# Reshaping a helical minibinder against a polyketide cyclase

The target was a polyketide cyclase from an unclassified Saccharospirillum, possibly a single domain of the protein.

Target sequence: MKYSVHVDIKRPRDEVVELFDNPDHLPTWQPDLIELEPIAGIPGQPDSQVRLVYRMGKREMEMIETVLERHLPERIAMRFETSGMSNQMVNRFEDLGGSTRWHADNEFIGTGWMKLMTWFLPGAFRKESLKTMRRFKKFVESRSPDER

Its site was largely hydrophobic. Strands contributed Y54, M56, M61, M63, F80, M85 and F108, while a mostly helical stretch presented W113, L116, M117, F120, L121 and F125. Charged residues included R59, K115 and E128.

Starting binder: DEERERILRRFRRFFKRIKRRVLKNPDLLDEALENLEGMTPEEFEEGPGEEVYEILRRIRRRTRREGESLEDVLDDEAEMAEEGLRVALILAGV

This 94-residue binder laid the end of helix 4 against the target's strands, while helices 1 and 3 met the helical stretch. All structures and outcomes here came from a model, so they are plausible predictions that no measurement has confirmed. Each step modified the current lead, the best design up to that point, and was compared with it.

## Step 1: R to L at position 58, E to D at 77, L to G at 85

The binder's R58, in helix 3, grazed target W113. In helix 4, E77 hydrogen-bonded to that tryptophan and L85 rested on target M117 and L121.

Predicted binding was greatly reduced, and the starting design stayed. No reliable pose emerged. Aspartate's shorter reach and glycine's tendency to weaken helices were both possible causes.

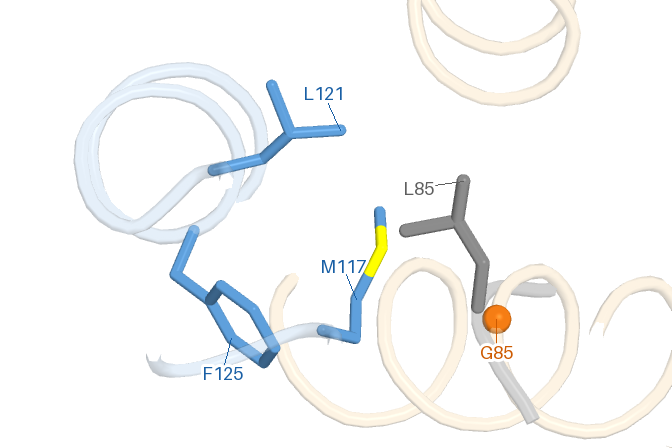
L to G at position 85 near target M117, L121 and F125, with the old side chain gray, the new orange and target residues blue. Dashes in these pictures mark polar contacts in a single prediction; the text follows the consensus of the predictions, so the two can differ.

## Step 2: E to I at position 77, R to E at 86, A to K at 88

Besides E77 and its hydrogen bond, this step changed binder R86, which lay on target M56 near the like-charged R59, and A88, which sat against target M85 and F125.

The result was a large predicted loss, with no trustworthy placement, and the mutations were dropped. Any relief of charge repulsion may have been outweighed by losing the hydrogen bond or forcing lysine into a tight, oily space.

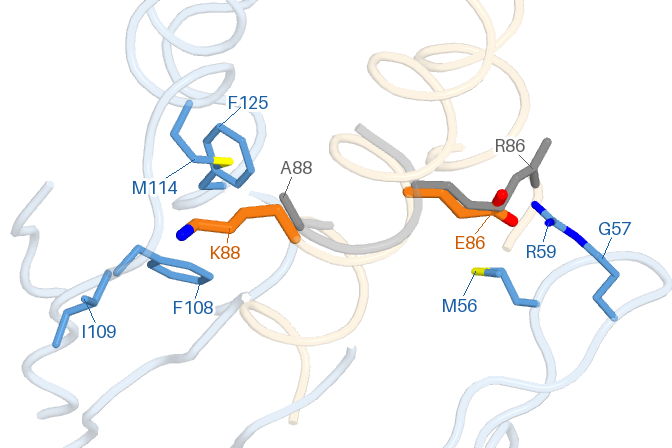
A to K at position 88 and R to E at 86, near target M56, R59, F108 and F125.

## Step 3: E to F at position 45, V to A at 52, G to S at 84

In binder helix 3, E45 had no persistent partner and V52 leaned on target L116. G84, in helix 4, only brushed target M114.

Predicted binding improved, and this became the current lead. F45 also lacked a partner and A52 hardly reached L116, but S84 met target W113. Serine may have filled a small gap or steadied the helix, although its contribution was not isolated.

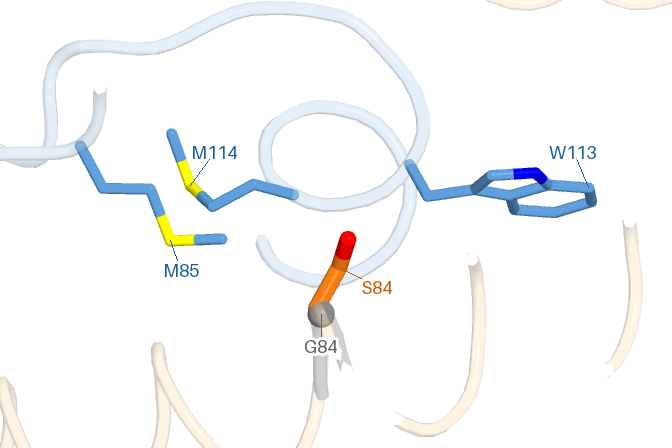
G to S at position 84, with target M85, W113 and M114.

## Step 4: M to E at position 80

Binder M80, in helix 4, made only glancing contact with target W113.

Predicted binding was essentially unchanged, so methionine stayed. Glutamate did lie against the ring, but the position apparently tolerated either flexible side chain.

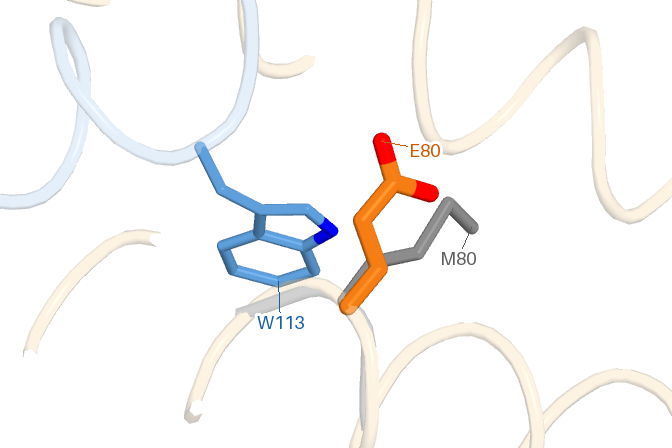
M to E at position 80, beside target W113.

## Step 5: L to A at position 89

Binder L89, in helix 4, lay against target A124, F125 and E128.

The modelled interaction got stronger, and the mutation was kept. Alanine scarcely reached E128, and binder E3 and R4 lost salt bridges to target K127 and E128. However, binder F11 gained packing against target W113, L116 and F120. The benefit may have come from helix 1 settling differently, rather than from alanine's own contacts.

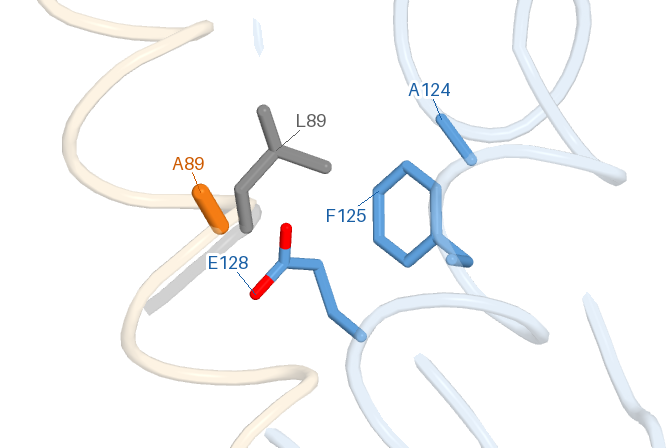
L to A at position 89, facing target A124, F125 and E128.

## Step 6: V to I at position 87

Binder V87, in helix 4, sat between target M61 and M114.

There was no appreciable predicted change, and valine was retained. Isoleucine touched the same methionines, whose flexibility probably accommodated the extra carbon.

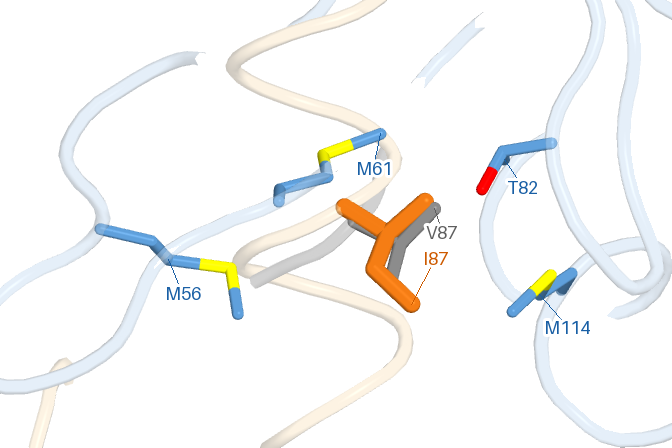
V to I at position 87, among target M56, M61, T82 and M114.

## Step 7: F to K at position 11, A to F at 32, V to L at 94

Binder F11 covered target W113, L116 and F120, and A32, in helix 2, touched target L121. The terminal V94 nestled against target Y54, M63 and F80, its backbone hydrogen-bonded to Q30.

Predicted binding fell sharply, and none was kept. F32 added target F120, but K11 found no lasting partner and L94 kept the packing without the hydrogen bond. Replacing an aromatic ring with a charge on a hydrophobic patch was a likely contributor.

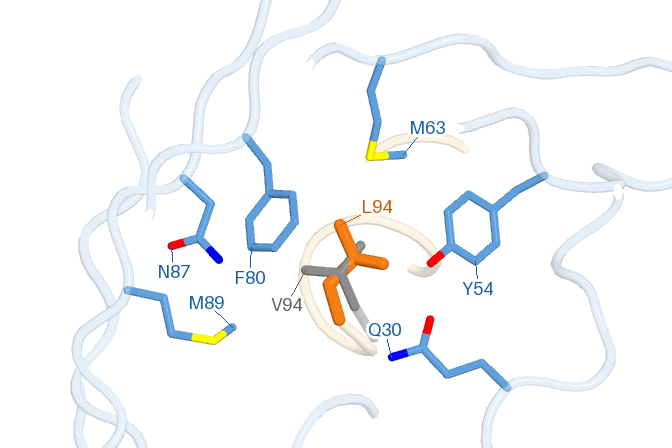
V to L at position 94, near target Q30, Y54, M63 and F80.

## Step 8: M to V at position 39, E to V at 77, E to L at 83

Binder M39, in a loop, rested on target W119 and F120. E77 hydrogen-bonded to target W113, and E83 formed a salt bridge with target R59.

The modelled interaction became much weaker, leaving the current lead in place. V39 barely reached F120, while V77 and L83 offered only packing where polar bonds had been. Binder E79 picked up the salt bridge to R59, apparently too little compensation.

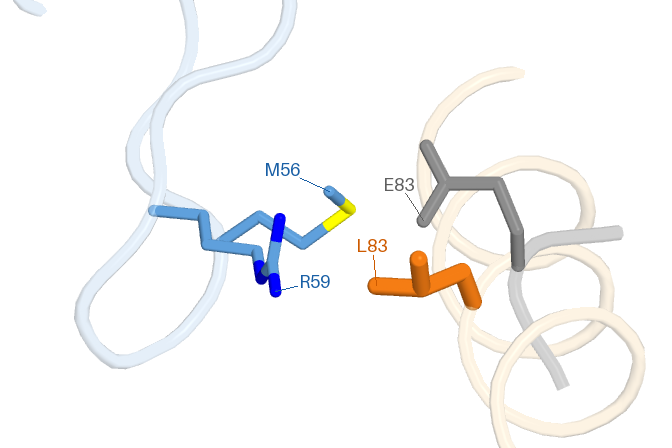
E to L at position 83, beside target M56 and R59.

## Step 9: Y to L at position 53, L to Q at 85, A to L at 89

Binder Y53, in helix 3, had no regular target contact. L85 lay on target M117, and A89 skimmed target E128.

This gave a predicted gain and became the current lead. L53 stayed off the interface, Q85 still lay on M117, and the restored L89 regained target A124, F125 and E128. Since removing this leucine had helped earlier, its value may depend on its neighbours, but no mutation could be credited alone.

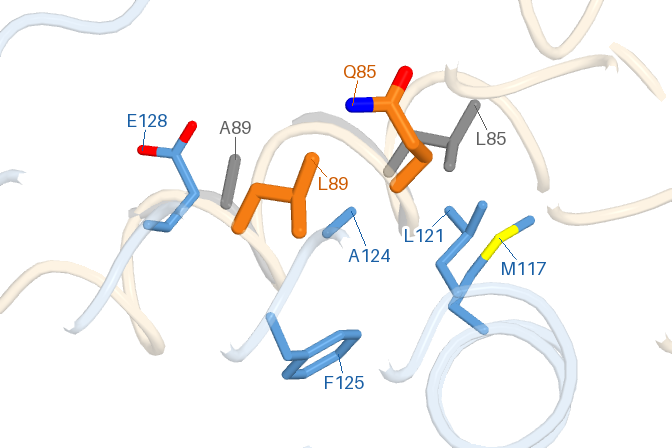
A to L at position 89 and L to Q at 85, with target M117, L121, A124, F125 and E128.

## Step 10: E to I at position 31

Binder E31, in helix 2, packed against target L121 and G123 and hydrogen-bonded to the backbone of G123 and A124.

Predicted binding was reduced, so glutamate stayed. Isoleucine kept only L121. A carboxylate can cap exposed backbone amides at the start of a helix, as E31 probably did here, and a hydrocarbon cannot.

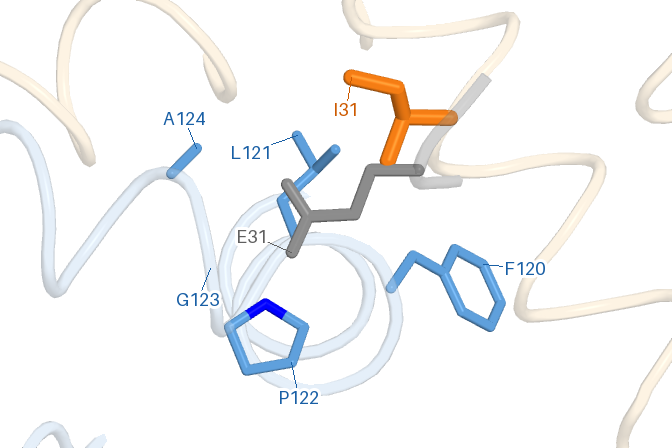
E to I at position 31, near target L121, P122, G123 and A124.

## Step 11: V to P at position 87, A to Y at 92, G to A at 93

Binder V87 touched target M56, M61 and M114. A92 fitted against target F108 and F125, and the backbones of A92 and G93 hydrogen-bonded to target S129 and T132, respectively.

A large predicted loss followed, and the set was discarded. The binder shifted, bringing P87 to target M85 and M114, Y92 to W29 and Q30, and A93 to L52. Proline probably distorted helix 4, and tyrosine may have been too bulky for alanine's niche.

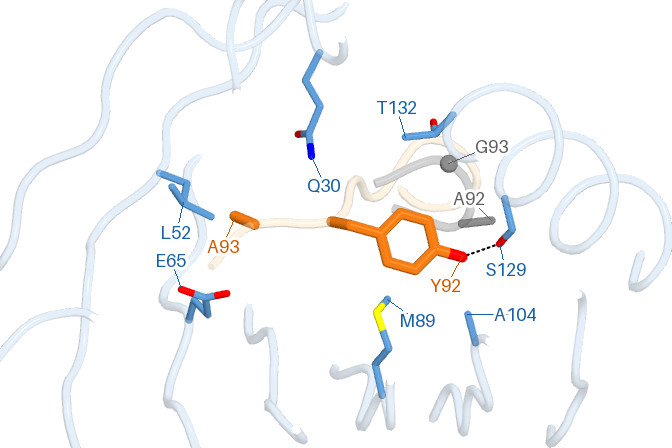
A to Y at position 92 and G to A at 93, with the old binder superposed on the new pose, near target Q30, L52, S129 and T132.

## Step 12: F to I at position 11, L to I at 91, V to E at 94

Binder F11 still covered the patch around target W113. L91 was enclosed by target residues including M61, M63, F80, M85 and F108, and V94 lay on target Y54, M63 and F80.

Predicted binding was much reduced, and the current lead stood. I11 lost steady contact, and I91 reached only target T82, M85 and F108, suggesting a poorer shape match. E94 kept its packing and hydrogen-bonded to Y54, but burying its charge was probably costly.

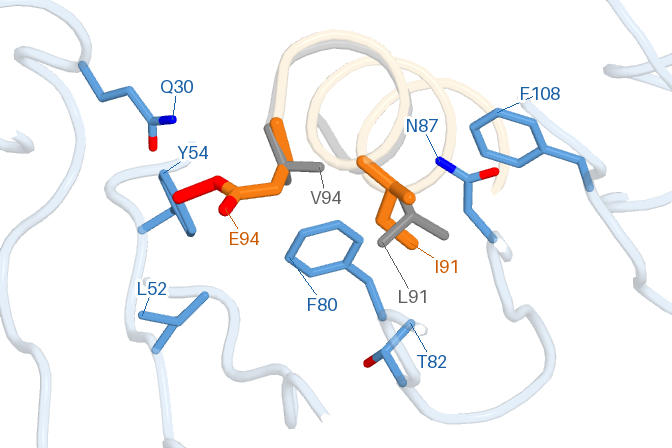
L to I at position 91 and V to E at 94, among target Y54, F80, T82 and F108.

## Step 13: F to Y at position 15, V to Y at 87, G to A at 93

Binder F15, in helix 1, touched target W113. V87 sat among the target's methionines, and G93 bonded through its backbone to target T132.

The modelled interaction weakened greatly, so these were not adopted. All three positions kept their partners and A93 added target E128, though binder E31 lost its bond to target A124. The contacts explained little of the drop; crowding by Y87 or A93 was possible.

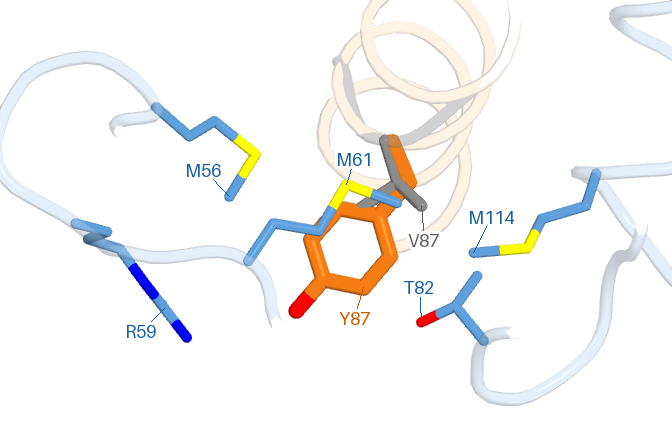
V to Y at position 87, with target M56, R59, M61 and M114.

## Step 14: E to M at position 31, P to M at 48, I to V at 90

Binder E31 bonded to the target backbone, P48 in helix 3 rested on target L116 and W119, and I90 lay across target Y54, M56 and M61.

The predicted loss was large, and nothing was carried forward. M48 added target F120 and the smaller V90 kept its partners, but M31 lost the backbone hydrogen bonds. That echoed step 10, and the other mutations may have deepened the loss.

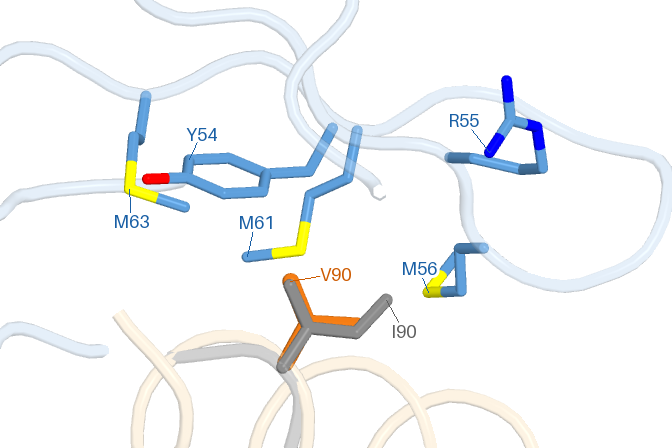
I to V at position 90, against target Y54, M56 and M61.

## Step 15: L to F at position 36, E to K at 77, S to G at 84

Binder L36, in helix 2, touched target F120. E77 hydrogen-bonded to target W113, and S84 sat against W113 and M114.

Predicted binding dropped steeply, with no dependable pose, and the set was rejected. Lysine cannot accept a hydrogen bond from tryptophan, and glycine may have reopened a gap, but neither explanation was tested alone.

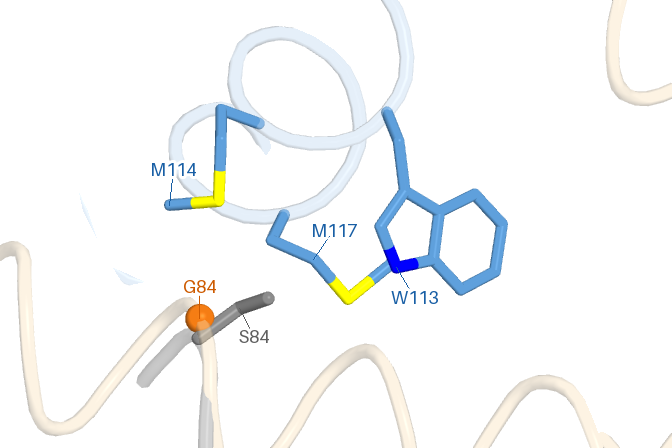
S to G at position 84, near target W113, M114 and M117.

## Step 16: E to V at position 31, P to S at 48, L to F at 91

Binder E31 held the target backbone at G123 and A124, P48 met target L116 and W119, and L91 filled its hydrophobic pocket.

The modelled interaction got weaker, and the current lead was kept. F91 remained extensively packed, but V31 gave up the hydrogen bonds and S48 lost L116. The missing glutamate could account for much of this, leaving phenylalanine's effect uncertain.

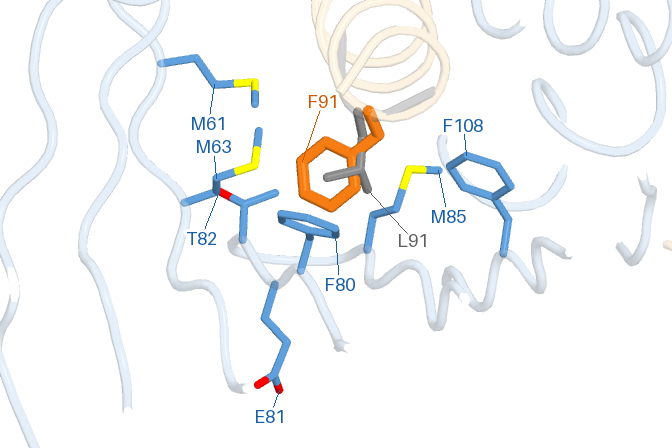
L to F at position 91, among target M61, M63, F80, M85 and F108.

## Step 17: F to W at position 14, L to V at 36, S to A at 84

Binder F14 touched target W113, L36 touched target F120, and S84 met target W113 and M114.

Predicted binding was reduced, and the mutations were set aside. Each replacement kept its partners, while binder F11, P48 and A92 lost target W113, L116 and F108, respectively. Subtle repacking was possible, but the contacts identified no single cause.

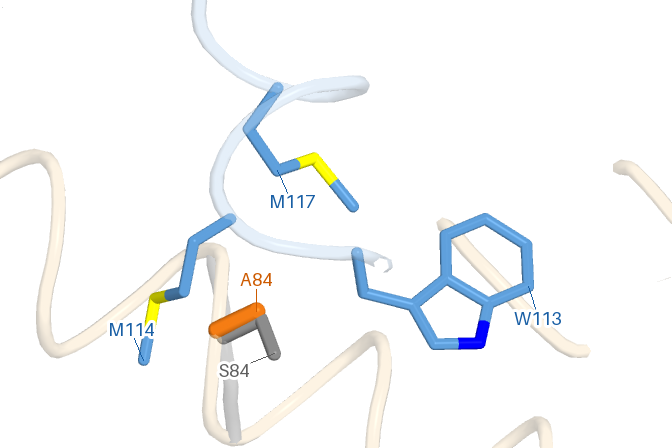
S to A at position 84, beside target W113, M114 and M117.

## Step 18: E to R at position 46, E to T at 77, A to Y at 81

Binder E46, in helix 3, grazed target W119. E77 hydrogen-bonded to target W113, and A81 lay close against the same tryptophan.

This brought a large predicted loss with no credible pose, so the current lead remained. Threonine was probably too short to replace glutamate, and tyrosine may have occupied space that W113 needed.

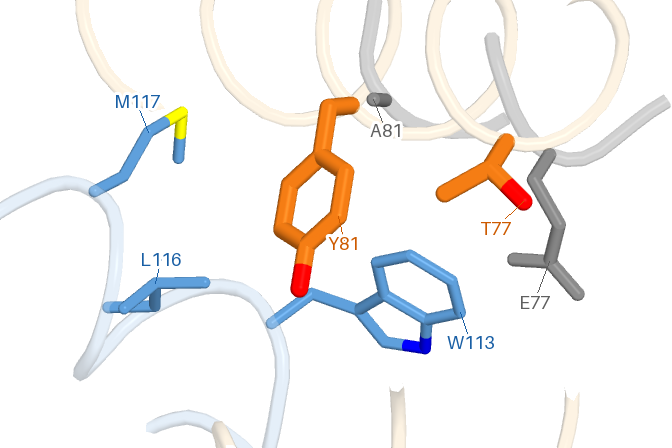
A to Y at position 81 and E to T at 77, near target W113, L116 and M117.

## The resulting design

The best design came from step 9, with a confidently modelled interface and predicted binding far better than at the start. It carried E to F at position 45, V to A at 52, Y to L at 53, G to S at 84 and L to Q at 85, with position 89 back to leucine.

Final binder: DEERERILRRFRRFFKRIKRRVLKNPDLLDEALENLEGMTPEEFFEGPGEEALEILRRIRRRTRREGESLEDVLDDEAEMAEESQRVALILAGV

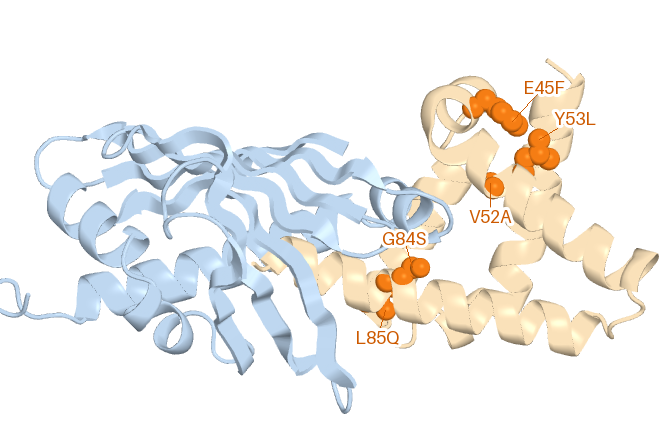
The whole final complex, with the target pale blue, the binder pale orange and side chains that differ from the start as orange spheres.

## What this target wants from a binder

The predictions favored a closely fitting, hydrophobic end to helix 4: binder I90, L91 and V94 against the target's strands, valine or isoleucine at 87, and small residues at 88, 92 and 93. Around target W113, they favored binder phenylalanines at 11, 14 and 15, with compact A81 and S84. Position 80 accepted methionine or glutamate, and the preference at 89 seemed to depend on context.

Binder glutamates supplied the polar anchors. E31, bonded to the target backbone, had the clearest support. Every design lacking E77, the partner of target W113, suffered a large predicted loss, though always alongside other mutations. E51 and E83 paired with target K115 and R59.

The predictions argued against trading E31 or E77 for hydrophobic residues. More tentatively, since these mutations came in groups, they disfavored charges at binder positions 11, 88 and 94, proline at 87, and large rings at 81, 87 and 92.